The starting design is a 119-residue nanobody against a glutaredoxin domain-containing protein from an unclassified Autographiviridae phage.

Target sequence: MSFIVLSSSNCKWCQKAIKLLEDEGLDFQVRSVSDKPWLKTLMAQANLTTVPQVFRPDGQLVGGYEALQVYLGRH

Starting nanobody: QVQLQESGGGLVQAGGSLRLSCAASGSLLTISAMGWYRQAPGKLRELVAAITFNGEISYADSVKGRFTISRDNAKNTVYLQMNSLKAEDTAVYYCNAFILPGGRLSEYWGQGTQVTVSS

Predicted complex (target, then binder):
């Protein structure tokens, strides 16, 4: 039951999203496109062209860093 | 609920070959990528190979030229042909399925199958 963060190397906003999850004490896993070129292709096919992309434990897309801030502020 | 069933592990002499299979059942969605990870005792789980629905393939450097991944999309089954096996290939091999369409991400793991390479 973890959030999933789609990320890349040298991504400032990915680091901010990860820190936000850490500060909230939430469980998460990171999947980096820098290590997984196939993941970048899948993201493009799903119209996800930027990182970070954050998913809830139930699999639903939250969005990027700003969307995560809004999501956590309401919950 | 997607379930992943691995098969084909076992004991083999160095230089030998094994073929792993992993069949996915229960998916109503196209499985975007399938692959194999492995974990040796005391080590972190590592990617071995992955293949997308469209046939794009990725390998870990340590297995390039020795392992071949393939996929039968009609059967939702992924295969790993492992040739020229070495002692360092000894690990539990886990099947992985990754589903991303529709703005939803789901990831599934098999229970693992032991591969042991003896010298």
């Amino acid at each position: 039951m973890s959030f999933i963060v789609l990320s890349s190397s040298n991504c400032k906003w990915c680091q901010k999203a990860i820190k936000l999850l850490e500060d909230e004490g939430l469980d998460f896993q990171v999947r980096s496109v820098s290590d997984k070129p196939w993941l970048k292709t899948l993201m493009a096919q799903a119209n996800l062209t930027t990182v970070p992309q954050v998913f809830r434990p139930d699999g639903q897309l939250v969005g990027g860093y700003e969307a995560l801030q809004v999501y956590l502020g309401r919950h | 609920q997607v379930q992943l069933q691995e098969s084909g592990g076992g004991l083999v002499q160095a230089g030998g070959s094994l073929r792993l299979s992993c069949a996915a059942s229960g998916s109503l969605l196209t499985i975007s990528a399938m692959g194999w990870y492995r974990q040796a005792p005391g080590k972190l789980r590592e990617l071995v190979a992955a293949i997308t629905f469209n046939g794009e393939i990725s390998y870990a450097d340590s297995v390039k030229g020795r392992f071949t991944i393939s996929r039968d999309n009609a059967k939702n089954t992924v295969y790993l042909q492992m040739n020229s096996l070495k002692a360092e290939d000894t690990a539990v091999y886990y099947c992985n399925a990754f589903i991303l369409p529709g703005g939803r991400l789901s990831e599934y793991w098999g229970q693992g199958t032991q591969v042991t390479v003896s010298s």

Numbering is sequential along each chain, not an antibody scheme. All structures and binding changes here are computational predictions, not measurements.

The nanobody's CDR1 and CDR2, together with Phe98 of CDR3, sit against a target helix bearing Trp38 and Leu42. The rest of CDR3 reaches toward the target's strands and makes backbone hydrogen bonds to its Gly59 and Leu61, while binder Glu107 forms a salt bridge with target Arg31. Each mutant is built on and compared with the reference, the best design so far, which at first is the starting design.

## Ala33Val + Leu100Phe + Leu105Asn

Binder Ala33 in CDR1 rests against target Trp38. In CDR3, Leu100 contacts the target's Leu42, Met43, Ala46 and Phe55, while Leu105 lies on its Ile4, Leu6 and Phe55 and shares a backbone hydrogen bond with Gly59. For this variant, the predicted affinity declines.

The mutant cannot be placed reliably on the target. A polar asparagine may suit the hydrophobic strand surface poorly, though either enlarged side chain could also contribute.

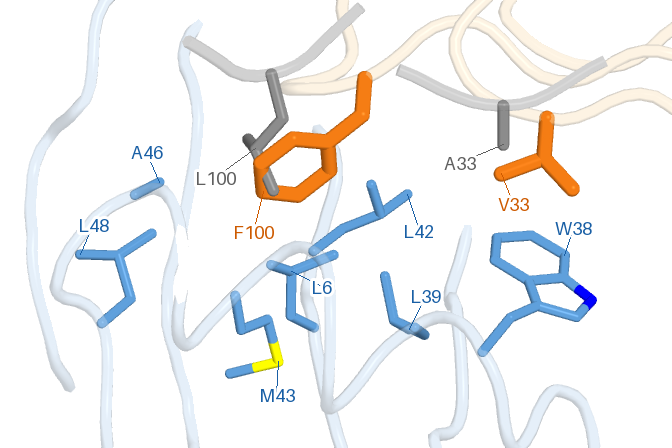
Leu100Phe and Ala33Val near target Trp38, Leu42 and Met43, with old side chains gray, new ones orange and target residues blue. Throughout, dashed lines are the polar contacts of just the one model drawn; some don't hold up in repeat predictions, and the text doesn't count them.

## Ser58Leu + Leu100Phe + Leu105Ala

Binder Ser58 in CDR2 only grazes target Pro37 and Trp38, while the two CDR3 leucines flank target Phe55. The predicted effect of these mutations is that binding gets weaker.

No dependable pose emerges. Alanine would cover less of the strands and phenylalanine might crowd the helix, but the effects cannot be separated.

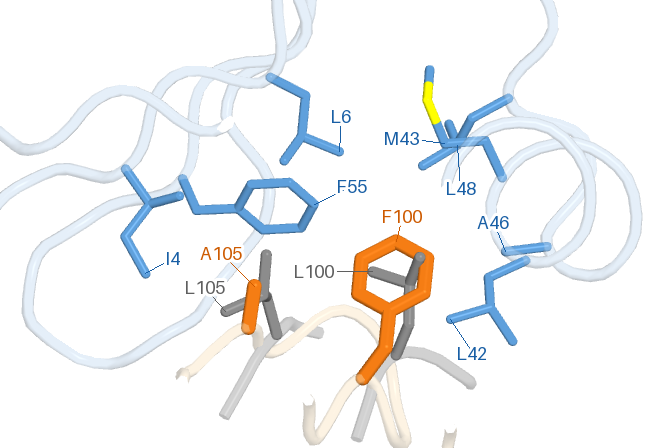
Leu100Phe and Leu105Ala with target Ile4, Leu6, Leu42 and Phe55.

## Ala50Glu

Binder Ala50 in CDR2 lies against target Trp38. This mutation is expected to weaken the complex.

The binding mode becomes uncertain. Burying a carboxylate against the indole ring probably costs hydration with little in return.

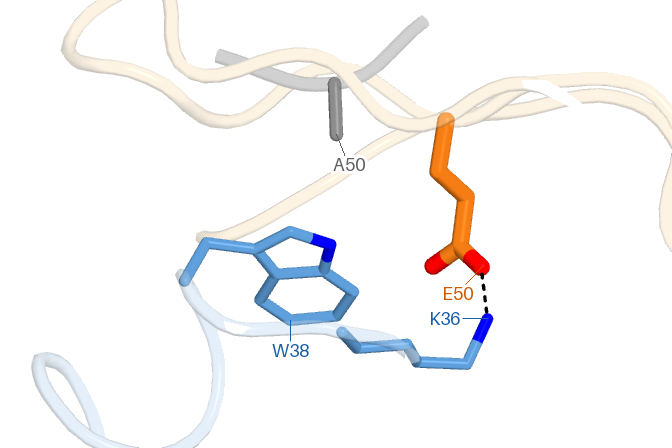
Ala50Glu beside target Lys36 and Trp38.

## Leu105Gln

Binder Leu105 covers Ile4, Leu6 and Phe55 on the target's strands. Incorporating Leu105Gln is predicted to reduce affinity.

No trustworthy pose is found. Glutamine is of similar size and could still make the backbone bond to target Gly59, so the loss of a hydrophobic side chain is the likely cause.

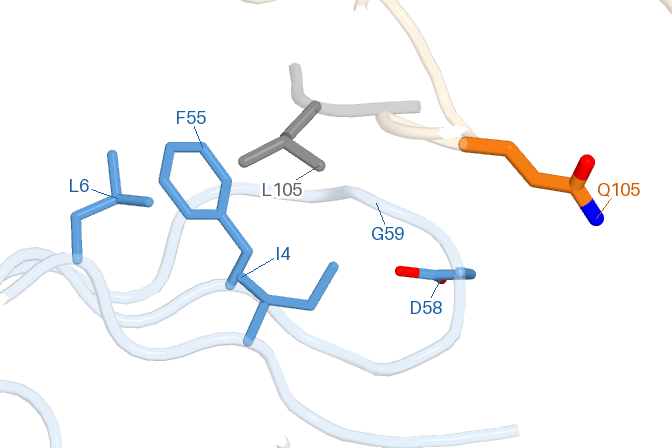
Leu105Gln, overlaid on the reference pose, with target Ile4, Leu6 and Phe55.

## Thr52Ile + Leu100Asn + Leu105Phe

Binder Thr52 in CDR2 and Leu100 both touch target Leu42, and Leu105 sits on the strands. Modelled binding to the target under these mutations is impaired.

The mutant has no well-defined placement. Asn100 would bring an amide into a nonpolar patch, and since it comes with two other changes, the fit of Ile52 and Phe105 remains unknown.

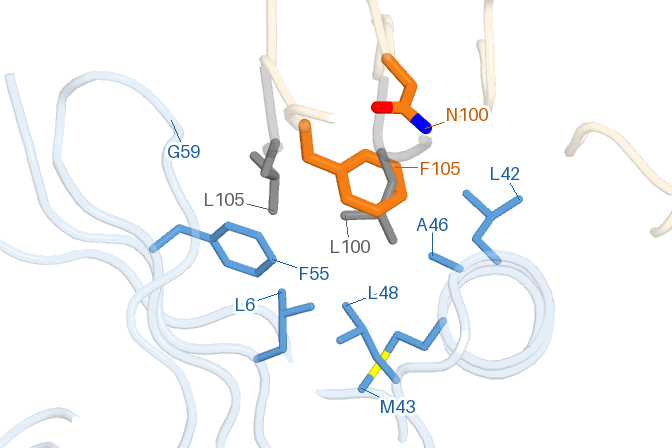
Leu105Phe and Leu100Asn, overlaid on the reference pose, with target Leu6, Leu42, Met43 and Phe55.

## Leu100Lys + Leu105Val

These two binder leucines span the hydrophobic surface from target Leu42 to Ile4. For the Leu100Lys + Leu105Val variant, the computed affinity declines.

The pose is unresolved. Lysine would put a charge among nonpolar groups and valine has a shorter reach, so either could loosen CDR3.

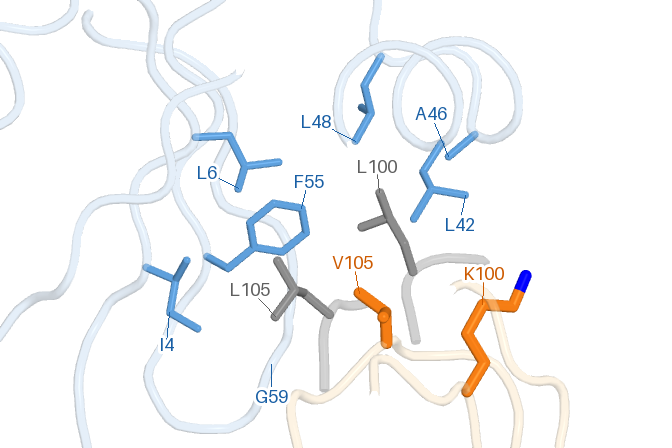
Leu105Val and Leu100Lys, overlaid on the reference pose, with target Ile4, Leu6, Leu42 and Phe55.

## Ser32Asp + Ser58Pro

Binder Ser32 in CDR1 contacts target Leu42, and Ser58 sits at the fringe by target Pro37 and Trp38. The predicted effect of this pair is weaker binding.

No reliable complex is obtained. Aspartate is a poor neighbor for leucine, and proline could distort the CDR2 backbone.

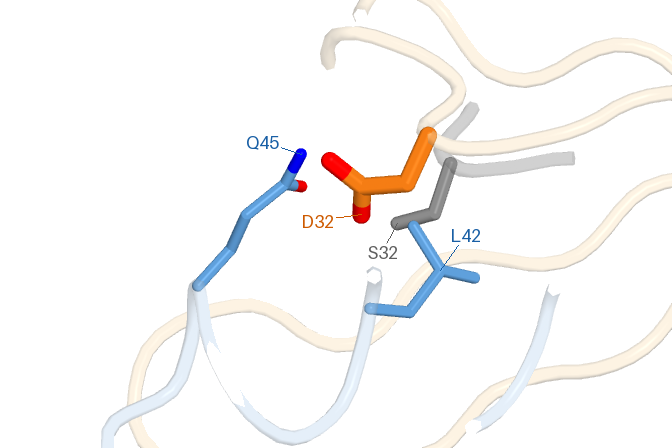
Ser32Asp near target Leu42 and Gln45.

## Ala50Leu + Gly102Pro + Arg104Phe

Binder Ala50 touches target Trp38, and Gly102 in CDR3 has no consistent partner. Arg104 lies against target Gly59 and hydrogen bonds to the backbone of Asp58. These mutations are expected to strengthen the complex greatly.

Leu50 stays on Trp38, Pro102 gains contact with target Ala46, and Phe104 rests on Gly59 without the bond to Asp58. Added nonpolar contact and a stiffer CDR3 may both help, though no single mutation can be credited. This mutant becomes the reference.

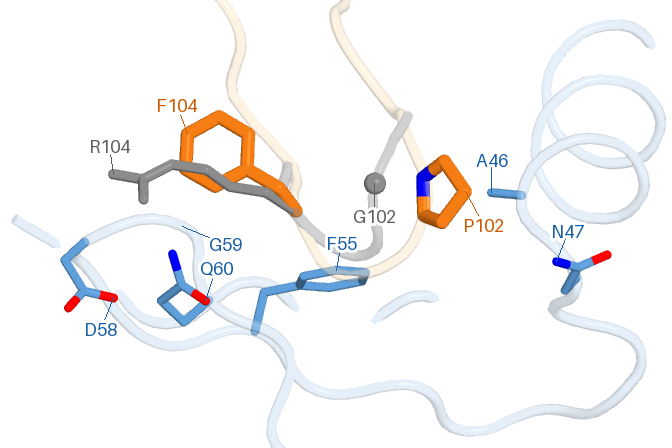
Arg104Phe and Gly102Pro with target Ala46, Asp58 and Gly59.

## Ser32Thr + Ser58Glu

In the new reference, binder Ser32 still meets target Leu42, and Ser58 just brushes Trp38. Incorporating this pair is predicted to reduce affinity sharply.

The mutant has no convincing pose. Threonine's extra methyl may not fit, or the new charge near Trp38 may be unfavorable.

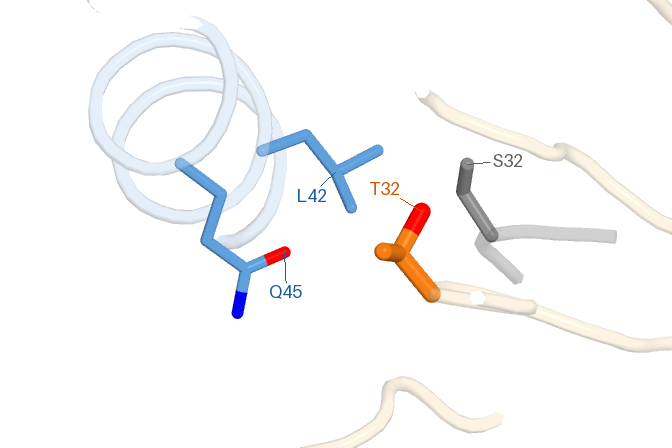
Ser32Thr near target Leu42 and Gln45.

## Ser32Gly

Here binder Ser32, which lies against target Leu42, changes alone. Predicted binding under Ser32Gly is severely impaired.

The nanobody's placement becomes uncertain. Glycine removes the side chain and frees the backbone, which suggests that serine supplies a close fit, supports the shape of CDR1, or both.

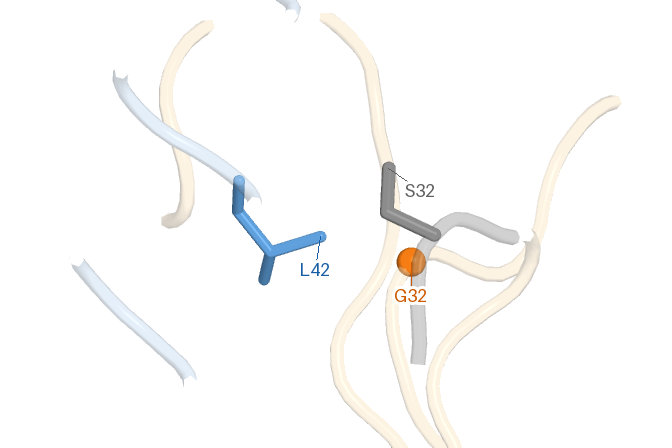
Ser32Gly beside target Leu42.

## Gly103Ser

Binder Gly103 in CDR3 makes a backbone hydrogen bond with target Leu61. For the Gly103Ser variant, the predicted affinity declines steeply.

No dependable pose is found. Serine could in principle make the same bond, so the contacts do not explain the loss.

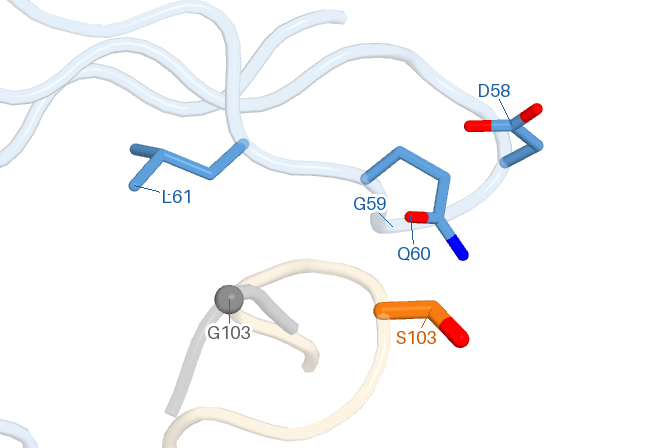
Gly103Ser, overlaid on the reference pose, with target Gly59, Gln60 and Leu61.

## Leu50Ile

Binder Leu50 sits against target Trp38. The expected effect of Leu50Ile is that binding gets stronger.

Ile50 keeps the same partner. As the two residues are isomers, the gain probably comes from shape, with the β-branched side chain fitting the indole or its own strand better. Ile50 is carried into the reference.

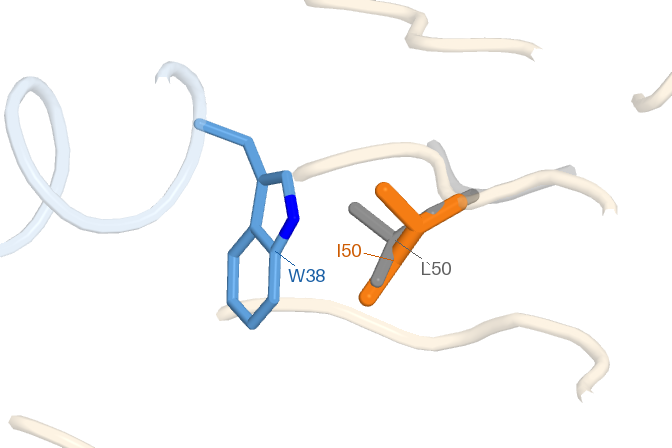
Leu50Ile against target Trp38.

## Pro101Arg + Gly103Arg

Binder Pro101 in CDR3 only skims target Ala46, and Gly103 bonds through its backbone to target Leu61. This pair is expected to strengthen the complex.

Arg103 keeps that bond and also lies against Leu61. Arg101 lightly touches target Ala46 and Leu48, and binder Leu100 now reaches Leu48 too. Arginine's long aliphatic stem may offer contact that serine could not, or removing the proline may let the loop settle. Both mutations enter the reference.

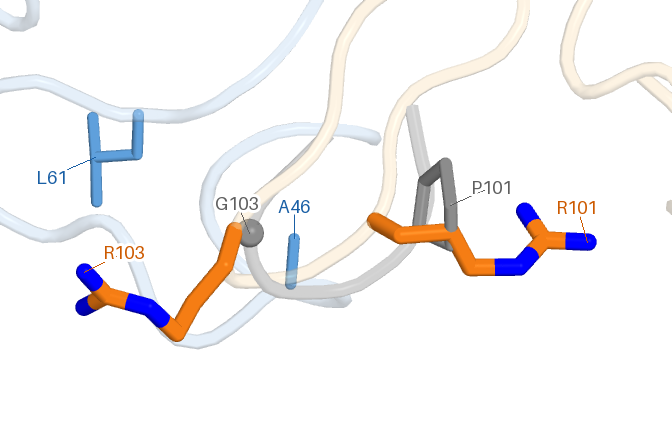
Gly103Arg and Pro101Arg with target Ala46 and Leu61.

## Ser58Gly + Phe104Trp + Leu105Lys

Binder Ser58 is marginal to target Trp38, Phe104 rests on target Gly59, and Leu105 covers the strands and bonds to the Gly59 backbone. Incorporating these mutations is predicted to reduce affinity greatly.

The pose can no longer be established. A charge at 105 is a plausible cause, given the result for glutamine alone, although the other changes may contribute.

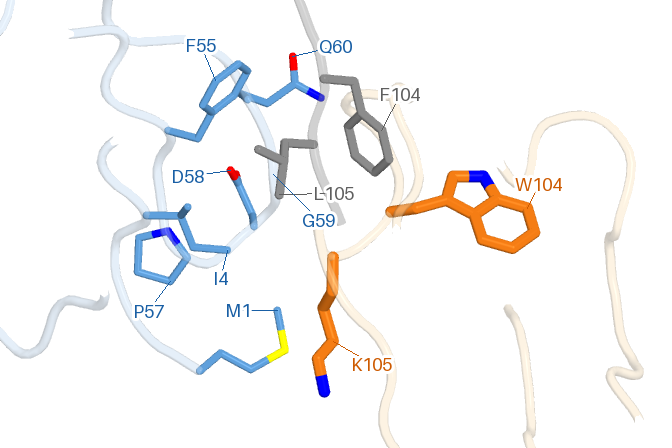
Leu105Lys and Phe104Trp, overlaid on the reference pose, with target Ile4, Phe55 and Gly59.

## Thr52Val + Pro102Trp

Binder Thr52 contacts target Leu42, and Pro102 contacts target Ala46. Computed binding under this pair is badly impaired.

Val52 shifts to target Trp38, and Trp102 only grazes Ala46 and Leu48. Binder Phe53 gains target Leu42 and Gln45, but Ala33 and Glu56 lose their packing against Trp38, and Leu100 leaves Leu48. The nanobody appears to shift, perhaps because tryptophan cannot sit where proline did or because the threonine hydroxyl supported CDR2.

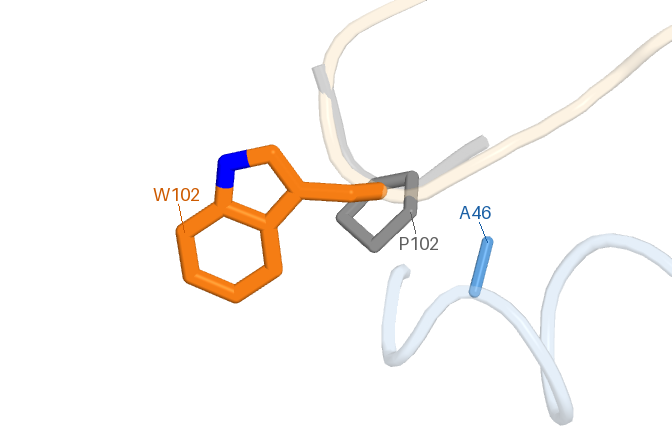
Pro102Trp near target Ala46.

## Glu56Trp + Phe98Tyr

Binder Glu56 in CDR2 now lies against target Trp38 and hydrogen bonds to its backbone and to Thr41. Phe98 contacts the target's Trp38, Leu39 and Leu42. For this variant, the predicted affinity declines sharply.

Both new residues keep only their packing with Trp38. Binder Ala33 loses Trp38, and Leu100 loses target Leu48 and Phe55. The missing hydrogen bonds and a hydroxyl among the leucines could each unseat the interface.

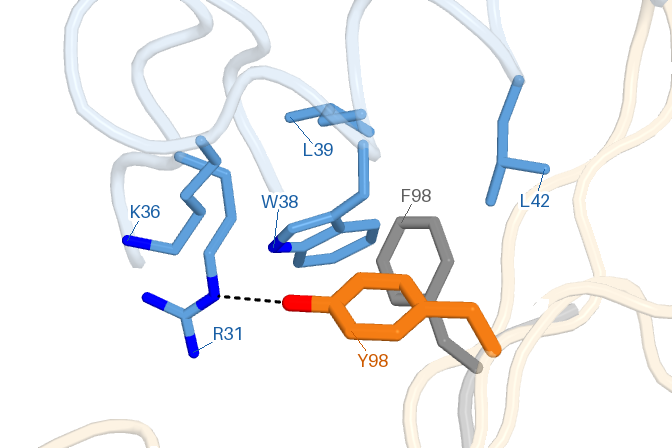
Phe98Tyr with target Trp38, Leu39 and Leu42.

## Ile50Tyr + Arg103Tyr

Binder Ile50 meets target Trp38, while Arg103 lies on target Leu61 and bonds to its backbone. The predicted effect of this pair is much weaker binding.

Both tyrosines keep these contacts, but others change. Binder Tyr37 gains target Lys36, and Glu56 packs against Thr41 instead of Trp38. Phe98 loses target Leu42, and Leu100 loses Leu48. A bulky ring at 50 may push the nanobody off its seat, though Tyr103 cannot be excluded.

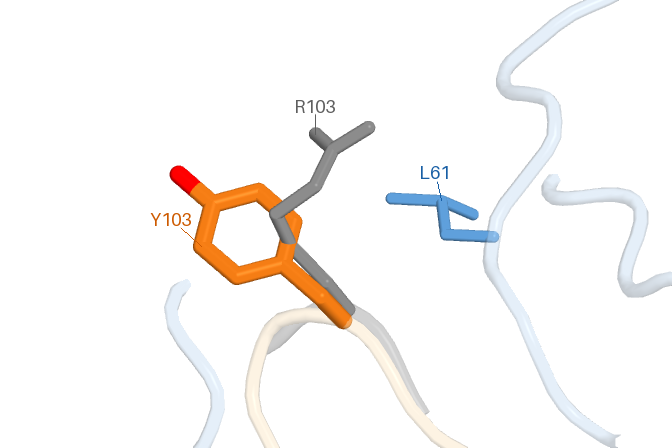
Arg103Tyr beside target Leu61.

## The final design and what the target favors

The best design is the reference from the Pro101Arg + Gly103Arg step. Relative to the start it carries Ala50Ile + Pro101Arg + Gly102Pro + Gly103Arg + Arg104Phe. It is predicted to bind far better, with a confidently modelled interface.

Final nanobody: QVQLQESGGGLVQAGGSLRLSCAASGSLLTISAMGWYRQAPGKLRELVAIITFNGEISYADSVKGRFTISRDNAKNTVYLQMNSLKAEDTAVYYCNAFILRPRFLSEYWGQGTQVTVSS

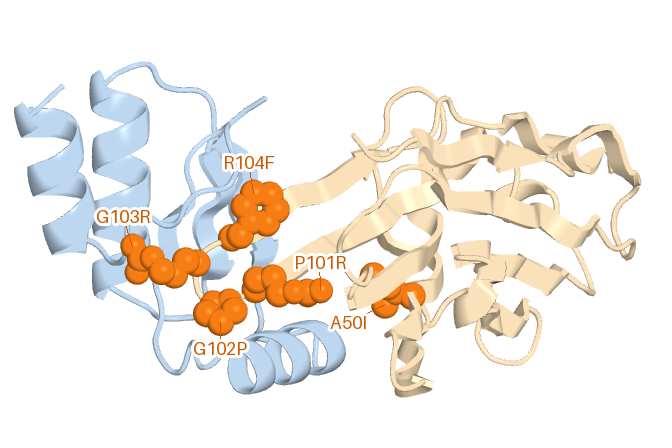
The final complex, with the target pale blue, the binder pale orange and side chains that differ from the start as orange spheres.

The predictions favor closely fitted nonpolar contact along the target helix and neighboring strands. Target Trp38 is met by binder Ala33, Phe98 and a medium aliphatic residue at 50, where isoleucine does best. Target Leu42 is met by Ser32, Thr52, Phe98 and Leu100. Leu100 and Leu105 flank target Phe55, and every mutant replacing either is predicted to bind worse, though only Leu105 is tested alone.

At the CDR3 tip, the favored combination is Arg101, Pro102 by target Ala46, Arg103 on Leu61 and Phe104 on Gly59, with their individual shares unresolved. The best model also retains the backbone bonds from binder positions 103 and 105, the hydrogen bonds of Glu56, and the salt bridge from Glu107 to target Arg31.

The predictions argue most directly against glutamate at binder position 50, glutamine at 105, glycine at 32 and serine at 103. Combined mutants also suggest avoiding polar or charged groups at 100 and 105, and larger aromatics at 50, 56, 98 and 102, which accompany lost contacts elsewhere in the interface.